Target, a bacterial DinB-like domain-containing protein: MESTIFRTLKNSIWSQFGASMDMLENAIEACPEQIWQGEKAFSHQAFHTLFFLDYYLTLKPVGFAPPSNFTYSEFGEEPPVEIFSKVEILDYLLFCKSKFEKLLSELNENLAEIRWINESKTMDYSILEILLYNLRHVQHHVGQLNLMLRQQIDDSPRWVYRYGIDPNFNS

Starting design, a 63-residue minibinder: RKYEPLSEKSLNMLLSVADKHSAKRLAKHLFDRHGIEYKVVKDKNGNDYYEFEVNGKKYYVEI

Computed backbone of the complex, before any changes:
């Protein structure tokens, strides 16, 4: 049985991590097709956000690659060669949401203490901490995407207070 | 009601998901987003699948 405080922690991460993914989704949906296809800054940053969202949700990160059809790596500094369609990026976000939800349904006090260590060993966090790290990184880029929208179309999506999907682990 | 087609990239992503509970949930969302009709079918052993079509070809996702 999980402690009461750990259950509160899981619900809090579900609510706020999920809210950040909904804000990411809203920003992508709000981006006009002309801007998405144009200078590529918005689309590249959206993919960058999703690539690392996926990476930090991966319990064994050494050898990480995104799903095979999303074929380039954001670990390099080279600009992307391929633009994914807005719909493909939204589908990738659905994949990441499913991955997050599965991880949270399986999360317990033992798993939360497991180490997440990248290949170069420059990152060494508990699974709990990498979840918070990931949330921070997603929200950082959501802020940048929303700024681009305000600059380009004088509007951005509203703030999301909580994940729109109830957790499947409280019963 | 204009649906975007399910791209080959997104289809391959769905087919790559090994965990069937995750695959079931992802498939359902993709079907809803892309307007894909599906049905539940069984194999010889009683395992359930979503059966659906993309570009005239049938695909199966175990659920």
């Amino acid at each position: 049985m999980e402690s009461t405080i750990f259950r509160t922690l899981k619900n809090s991460i579900w609510s706020q991590f999920g809210a950040s993914m909904d804000m990411l989704e809203n920003a992508i949906e709000a981006c006009p097709e002309q801007i998405w296809q144009g200078e590529k800054a918005f689309s590249h940053q959206a993919f960058h956000t999703l690539f690392f969202l996926d990476y930090y949700l991966t319990l064994k990160p050494v050898g990480f690659a995104p799903p095979s059809n999303f074929t380039y790596s954001e670990f390099g500094e080279e600009p992307p060669v391929e633009i994914f369609s807005k719909v493909e990026i939204l589908d990738y976000l659905l994949f990441c949401k499913s991955k997050f939800e599965k991880l949270l349904s399986e999360l317990n006090e033992n798993l939360a203490e497991i180490r997440w260590i990248n290949e170069s060993k420059t990152m060494d966090y508990s699974i709990l901490e990498i979840l918070l790290y990931n949330l921070r990184h997603v929200q950082h880029h959501v802020g940048q995407l929303n700024l681009m929208l305000r600059q380009q179309i004088d509007d951005s999506p509203r703030w999301v207070y909580r994940y729109g999907i109830d957790p499947n682990f409280n019963s | 009601r204009k649906y975007e087609p399910l791209s080959e990239k997104s289809l391959n992503m769905l087919l790559s998901v090994a965990d069937k509970h995750s695959a079931k949930r992802l498939a359902k969302h993709l079907f809803d987003r892309h307007g894909i009709e599906y049905k539940v079918v069984k194999d010889k052993n009683g395992n359930d699948y979503y059966e659906f079509e993309v570009n005239g070809k049938k695909y199966y996702v175990e659920i």

The target site comprised a helical face running from Val87 to Lys102, Glu25 and Glu29 on another helix, and nearby loops, including Pro67 to Phe70. It combined exposed hydrophobic side chains with several carboxylates, and the binder met it mainly with two helices. All structures and binding changes described here were model predictions, not experimental observations. Each mutant was made from, and compared with, the best design so far (the template). Mutations always refer to the binder, and the contact partners named for them belong to the target.

In p.Ser22Lys/p.His34Tyr, both mutations lay in helix 2, where Ser22 had grazed Ser98 and Lys102, and His34 had packed against and hydrogen-bonded to Asp91. The mutant scored far below the template and gave no reliable pose. Charge repulsion from Lys102 or crowding at Asp91 may have contributed, but the two could not be separated.

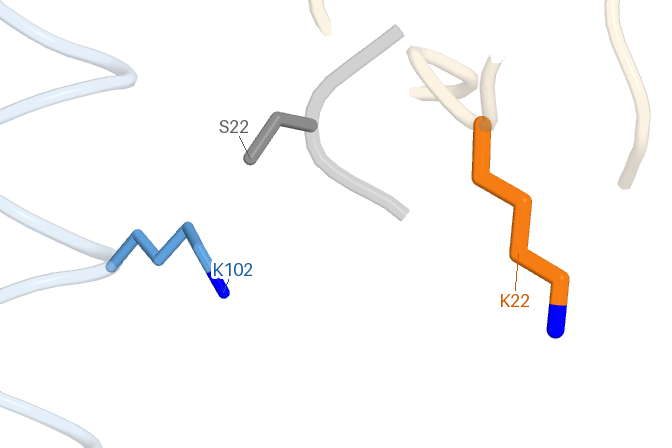
Mutation p.Ser22Lys overlaid on the template pose near target Lys102, with the old side chain gray, the new one orange and target residues blue. Only one of the repeated predictions is pictured each time, with dashes for its possible hydrogen bonds; the text follows the consensus of the predictions, so the two can differ.

The mutation p.Arg25Lys replaced a helix 2 arginine that lay against Glu101 and formed a salt bridge with it. Predicted affinity was higher, and this mutant became the template. Lysine kept the salt bridge with less packing, so the contacts did not explain the gain.

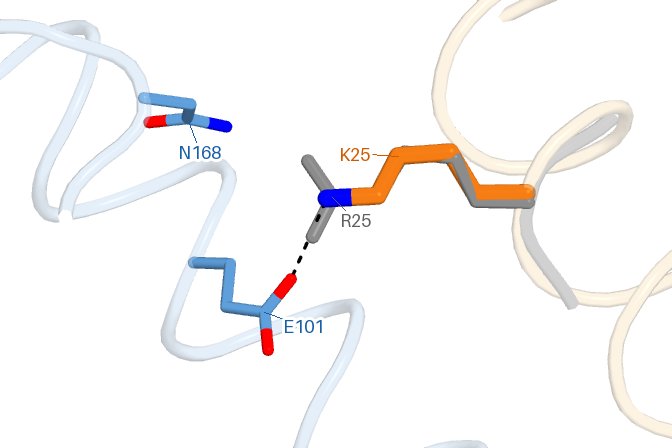
Mutation p.Arg25Lys with target Glu101 and Asn168.

Mutant p.Glu8Phe/p.His29Phe altered Glu8 in helix 1, which brushed Asn69, and His29 in helix 2, which rested on Leu94. Predicted binding was greatly reduced, and the model could not place the binder with confidence. Either phenylalanine might have been poorly suited to its partly polar surroundings.

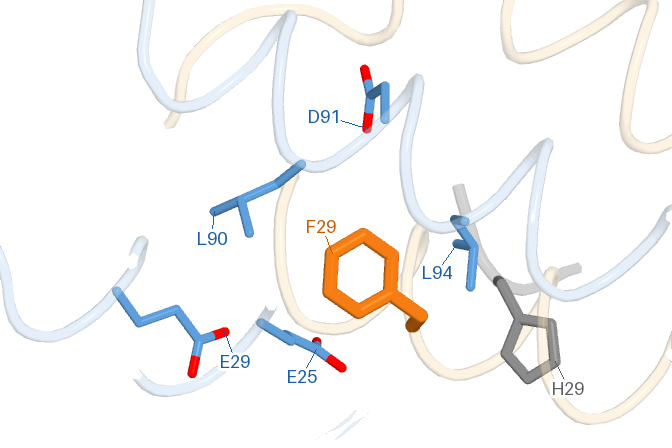
Mutation p.His29Phe with target Glu25, Glu29, Leu90, Asp91 and Leu94.

The helix 2 arginine replaced in p.Arg33Met had formed salt bridges with target Glu25 and Asp91, hydrogen-bonded to the Leu90 backbone and packed against Leu90 and Leu94. This mutant ranked far lower. Methionine only skimmed Leu90 and Asp91, suggesting that a long side chain was insufficient here without a positive charge to pair with the carboxylates.

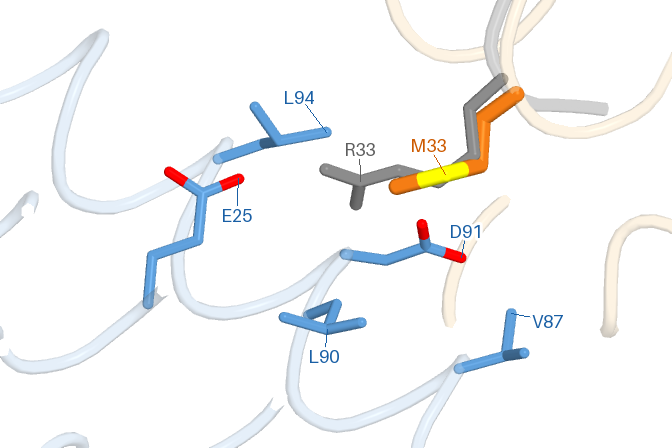
Mutation p.Arg33Met with target Glu25, Val87, Leu90, Asp91 and Leu94.

Next, p.His34Gly removed the imidazole that packed against and hydrogen-bonded to Asp91. It was predicted to diminish binding sharply, and no dependable pose emerged. Glycine could make neither side-chain contact, and its flexibility may also have loosened the helix.

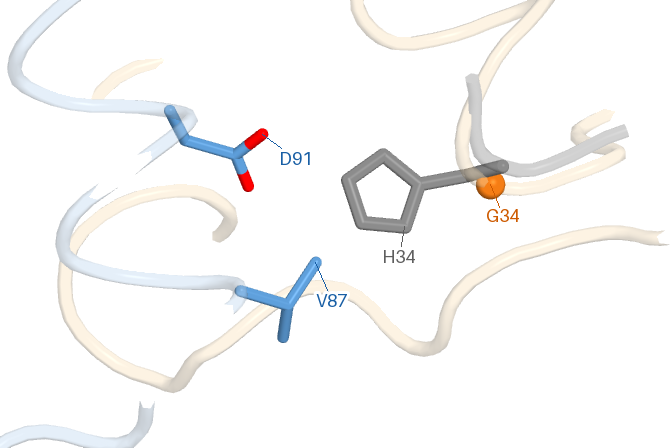
Mutation p.His34Gly overlaid on the template pose, with target Val87 and Asp91.

In the loop before helix 1, p.Leu6Val shortened a residue in marginal contact with Asp91. Predicted affinity was lower. Valine made no consistent contact with the target, although so small a loss did not clearly account for the result.

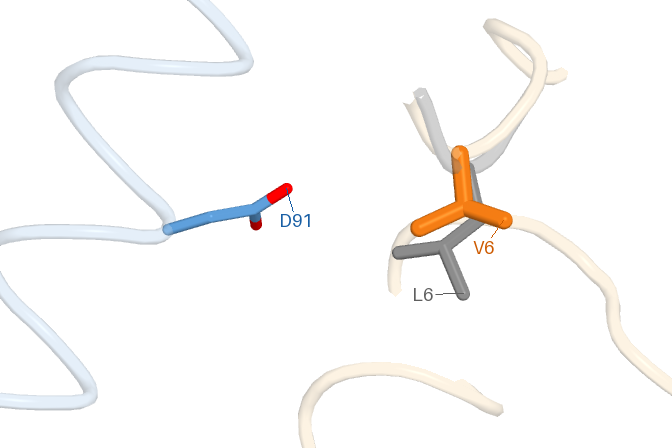
Mutation p.Leu6Val with target Asp91.

Mutant p.Met13Leu/p.His21Pro changed Met13 in helix 1, which nestled among Pro67, Asp91, Tyr92 and Phe95, and the loop residue His21, which just reached Asn168. It scored far below the template, with an uncertain pose. Branched leucine may have fitted the pocket poorly, or proline may have distorted the loop.

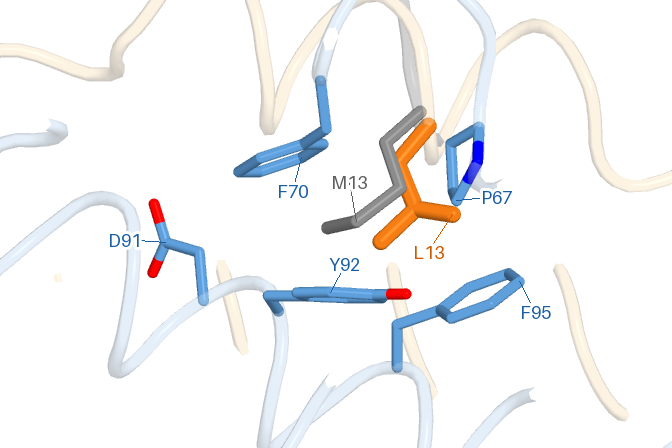
Mutation p.Met13Leu overlaid on the template pose, with target Pro67, Phe70, Asp91, Tyr92 and Phe95.

The mutation p.Ser22Thr added a methyl group to the serine that lightly touched Ser98 and Lys102. Predicted binding was improved, and the mutant was carried forward as the template. Threonine packed against Phe95, Ser98 and Lys99, probably filling space that serine had left open. Elsewhere, binder Asp19 gained a salt bridge to Lys102 and binder Lys9 a hydrogen bond to the Asn69 backbone, while binder Lys25 traded its Glu101 salt bridge for packing against Ser98.

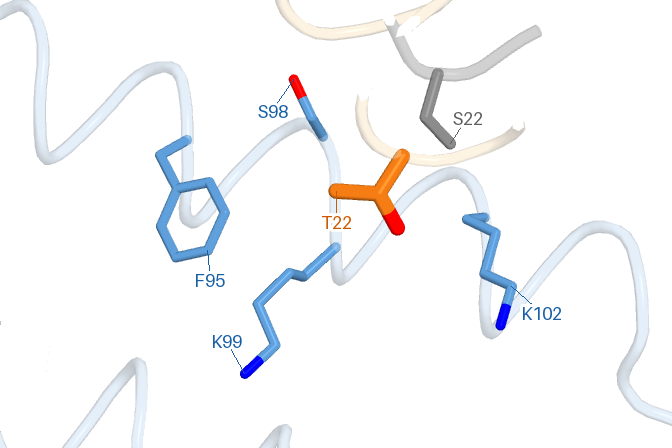
Mutation p.Ser22Thr with target Phe95, Ser98, Lys99 and Lys102.

With p.Met13Thr, a short polar residue replaced the methionine enclosed by Pro67, Phe70, Asp91, Tyr92 and Phe95. Predicted affinity was much lower, and the binder had no well-defined placement. This largely hydrophobic pocket probably needed the reach and flexibility of methionine, which would also fit the earlier leucine result.

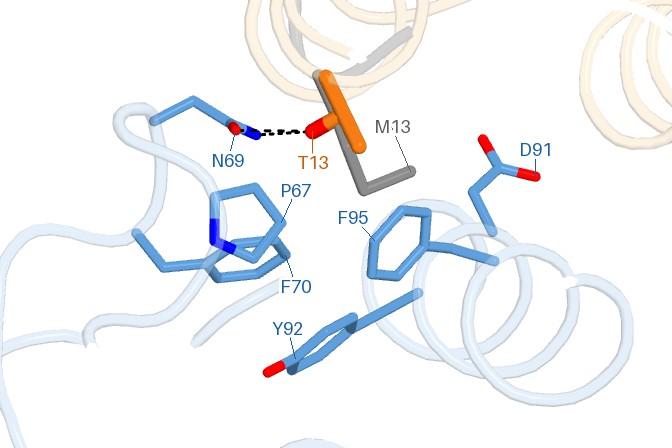
Mutation p.Met13Thr with target Pro67, Asn69, Phe70, Asp91, Tyr92 and Phe95.

Made on its own, p.His34Tyr enlarged the ring that contacted and hydrogen-bonded to Asp91. The mutant ranked far lower. Tyrosine preserved both interactions, but binder Ser7 lost its contacts with Glu88, and binder Lys9 its hydrogen bond to Asn69. The longer side chain may have nudged the binder out of position; together with the glycine result, this suggested that size mattered here.

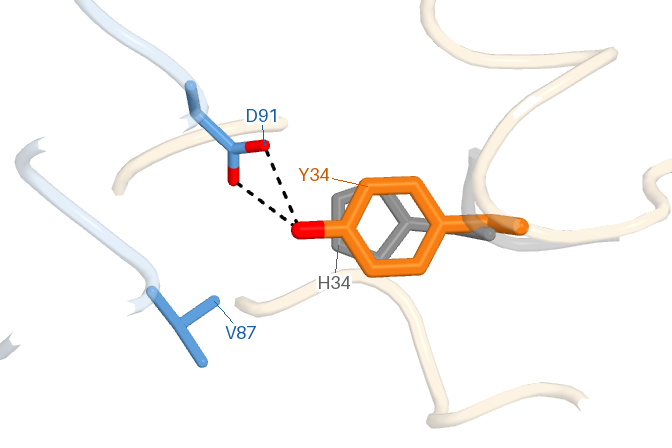
Mutation p.His34Tyr with target Val87 and Asp91.

In helix 1, p.Ser10His replaced a serine that sat against Asp91 and hydrogen-bonded to it. Predicted binding was strongly reduced, and no trustworthy pose was found. A ring was probably too bulky for a spot where a small hydroxyl had approached the target closely.

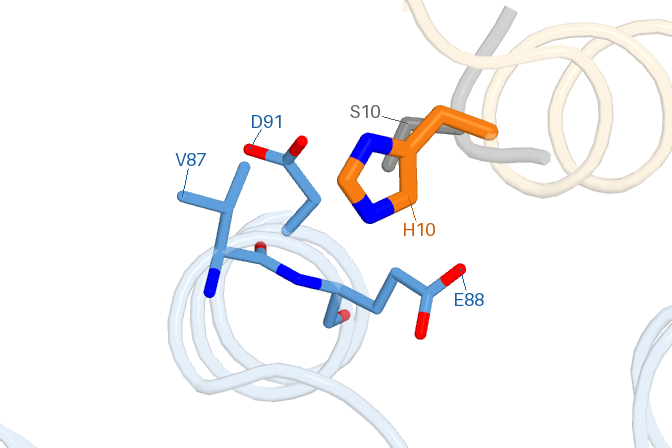
Mutation p.Ser10His with target Val87, Glu88 and Asp91.

Mutant p.Glu8Arg/p.Ser10Gln reversed the charge of a residue at the fringe of Asn69 and lengthened the same Asp91-bonded serine. It scored far below the template and lacked a reliable pose. Crowding at position 10 would agree with the histidine result, although a contribution from the arginine could not be excluded.

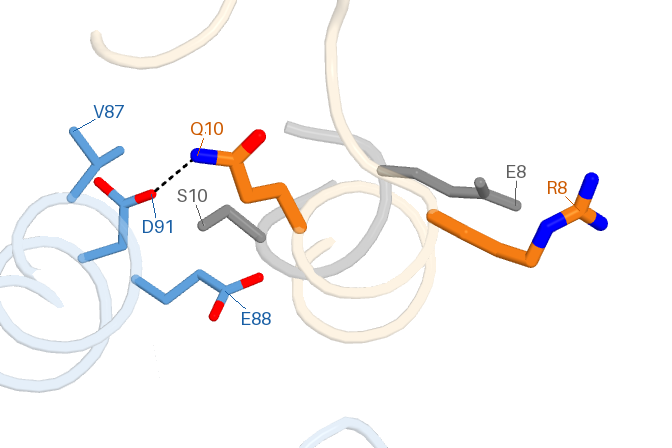
Mutant p.Glu8Arg/p.Ser10Gln with target Val87, Glu88 and Asp91.

Before p.Asn12Ser/p.Lys25Gln, Asn12 in helix 1 had brushed Asn69, and Lys25 had lain across Ser98, Glu101 and Lys102. Predicted binding was essentially unchanged, and the template was retained. Serine hydrogen-bonded to Asn69, while glutamine packed against Ser98 and hydrogen-bonded to Glu101. A neutral donor thus seemed acceptable at position 25, unless the two mutations had offset each other.

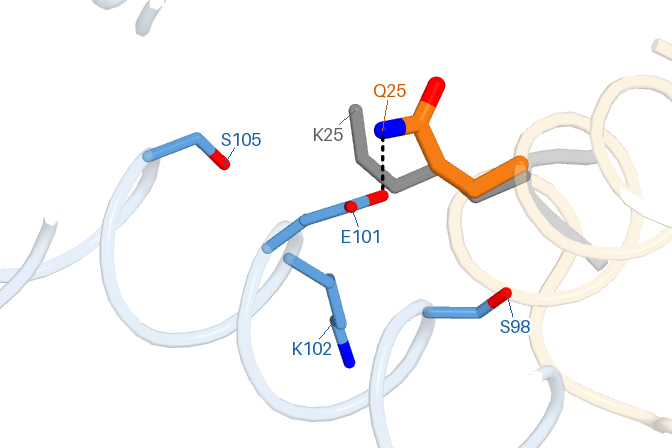
Mutation p.Lys25Gln with target Ser98, Glu101, Lys102 and Ser105.

Mutant p.Lys9Asn/p.Phe31Lys changed Lys9 in helix 1, which had hydrogen-bonded to the Asn69 backbone and packed against Asn69, Phe70, Phe84 and Glu88, and Phe31 in helix 2, which had no persistent target contact. It scored above the template and replaced it. Asparagine touched only Asn69, Lys31 made no lasting contact, and the pose shifted. Binder Ser10 moved its hydrogen bond from Asp91 to Asn69, and binder Ser7 left Glu88. Binder Glu4 gained a hydrogen bond to Ser85 but approached the like-charged Glu88. The new seating may have fitted better overall, though neither mutation could be credited alone.

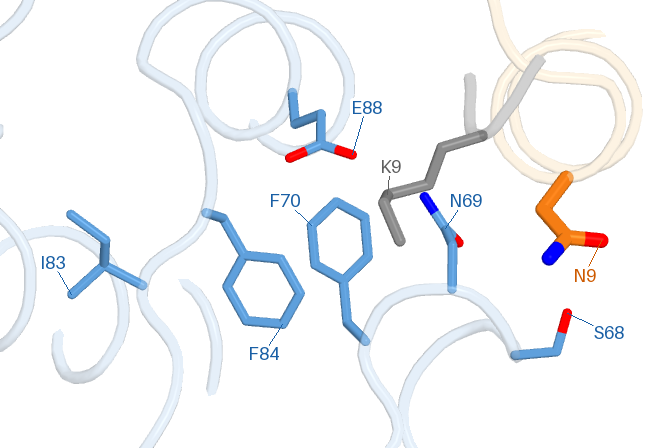
Mutation p.Lys9Asn with target Ser68, Asn69, Phe70, Ile83, Phe84 and Glu88.

The mutation p.Leu26Met affected a helix 2 leucine that by then only grazed Leu94. The mutant ranked about level with the template and was not kept. Methionine made the same faint contact, suggesting that either hydrophobic residue served. At Asp91, binder Ser10 regained its hydrogen bond, while binder Leu14 and His34 lost their packing.

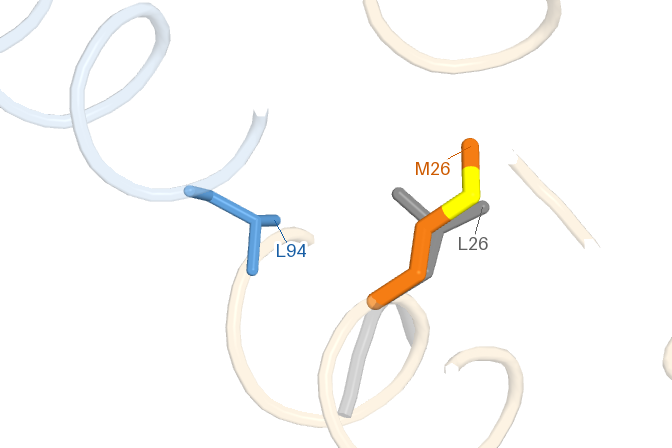
Mutation p.Leu26Met with target Leu94.

The histidine replaced in p.His29Tyr had rested on Leu90 and Leu94 and hydrogen-bonded to Asp91. Predicted affinity was far lower. Tyrosine hydrogen-bonded to Asp91 and to the backbone of Leu90 and Asp91, and packed against Asp91 and Leu94. However, binder Glu4 lost its bond to Ser85 and binder Met13 its contact with Phe70, so the larger ring may have made local contacts at the expense of the overall fit.

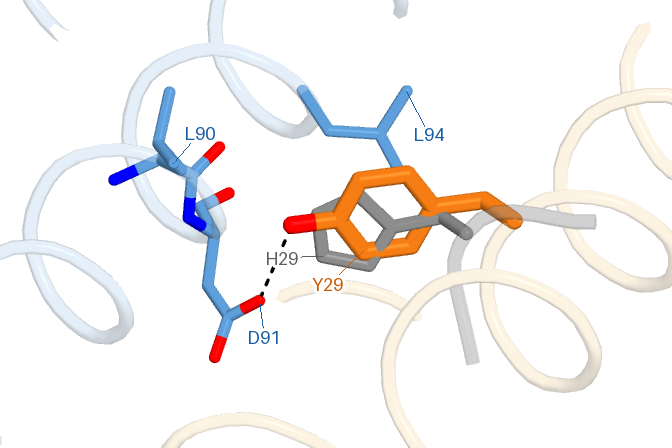
Mutation p.His29Tyr with target Leu90, Asp91 and Leu94.

Mutant p.His29Phe/p.Arg33Phe replaced that histidine together with Arg33, which now formed salt bridges with target Glu25 and Glu29 and packed against Glu29 and Leu90. The pair was predicted to diminish binding greatly. Phe29 packed against Leu94, and Phe33 against Val87 and Leu90, but the hydrogen bond and salt bridges were gone. Binder Ser10 switched back from Asn69 to Asp91, and binder Glu4 left Ser85. Hydrophobic packing apparently could not replace the polar contacts, although the share of each mutation was unknown.

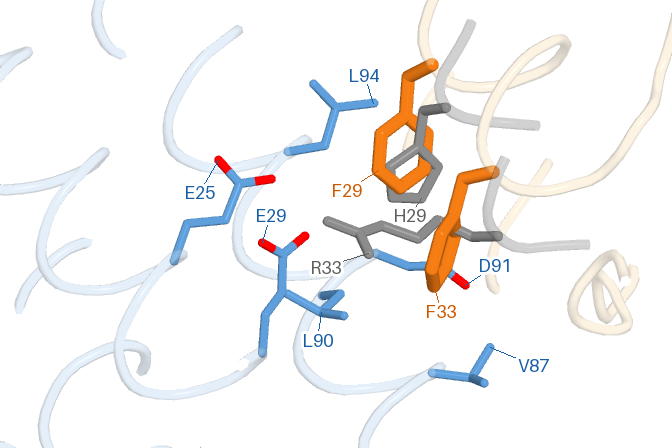
Mutant p.His29Phe/p.Arg33Phe with target Glu25, Glu29, Val87, Leu90, Asp91 and Leu94.

The best design, p.Lys9Asn/p.Ser22Thr/p.Arg25Lys/p.Phe31Lys, ranked far higher than the starting design and had a confidently predicted interface. Its sequence was: RKYEPLSENSLNMLLSVADKHTAKKLAKHLKDRHGIEYKVVKDKNGNDYYEFEVNGKKYYVEI

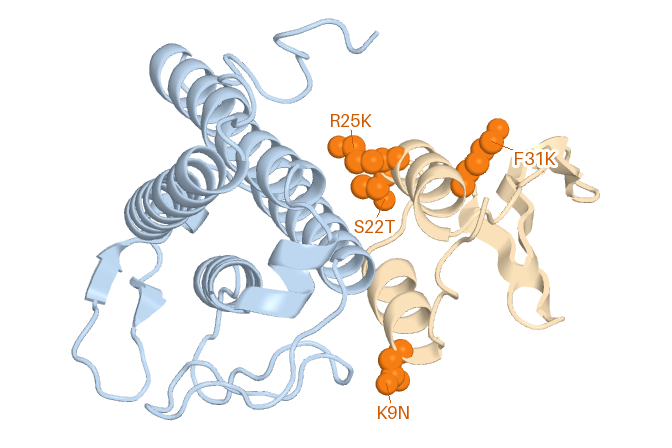
The final complex, with the target pale blue, the binder pale orange and side chains that differ from the start shown as orange spheres.

Overall, the predictions favored a binder that covered the target's hydrophobic patch while giving its carboxylates well-sized polar partners. Binder Met13 filled the pocket of target Pro67, Phe70, Tyr92 and Phe95, supported by binder Leu14 and Val17, which were not varied, against Phe95. Target Asp91 was best served by histidines at binder positions 29 and 34, with a small serine at 10 packed beside it. Target Glu25 and Glu29 called for a long cationic residue, arginine, at 33. Near target Ser98 and Glu101, threonine was preferred to serine at 22, and lysine to arginine at 25. Asn9 and Lys31 were favored as a pair, and position 26 accepted leucine or methionine. The predictions argued against shortening Met13 or Leu6, enlarging Ser10, removing the charge at 33, placing glycine at 34, and putting larger aromatic rings at 29 or 34, even when those rings still formed hydrogen bonds.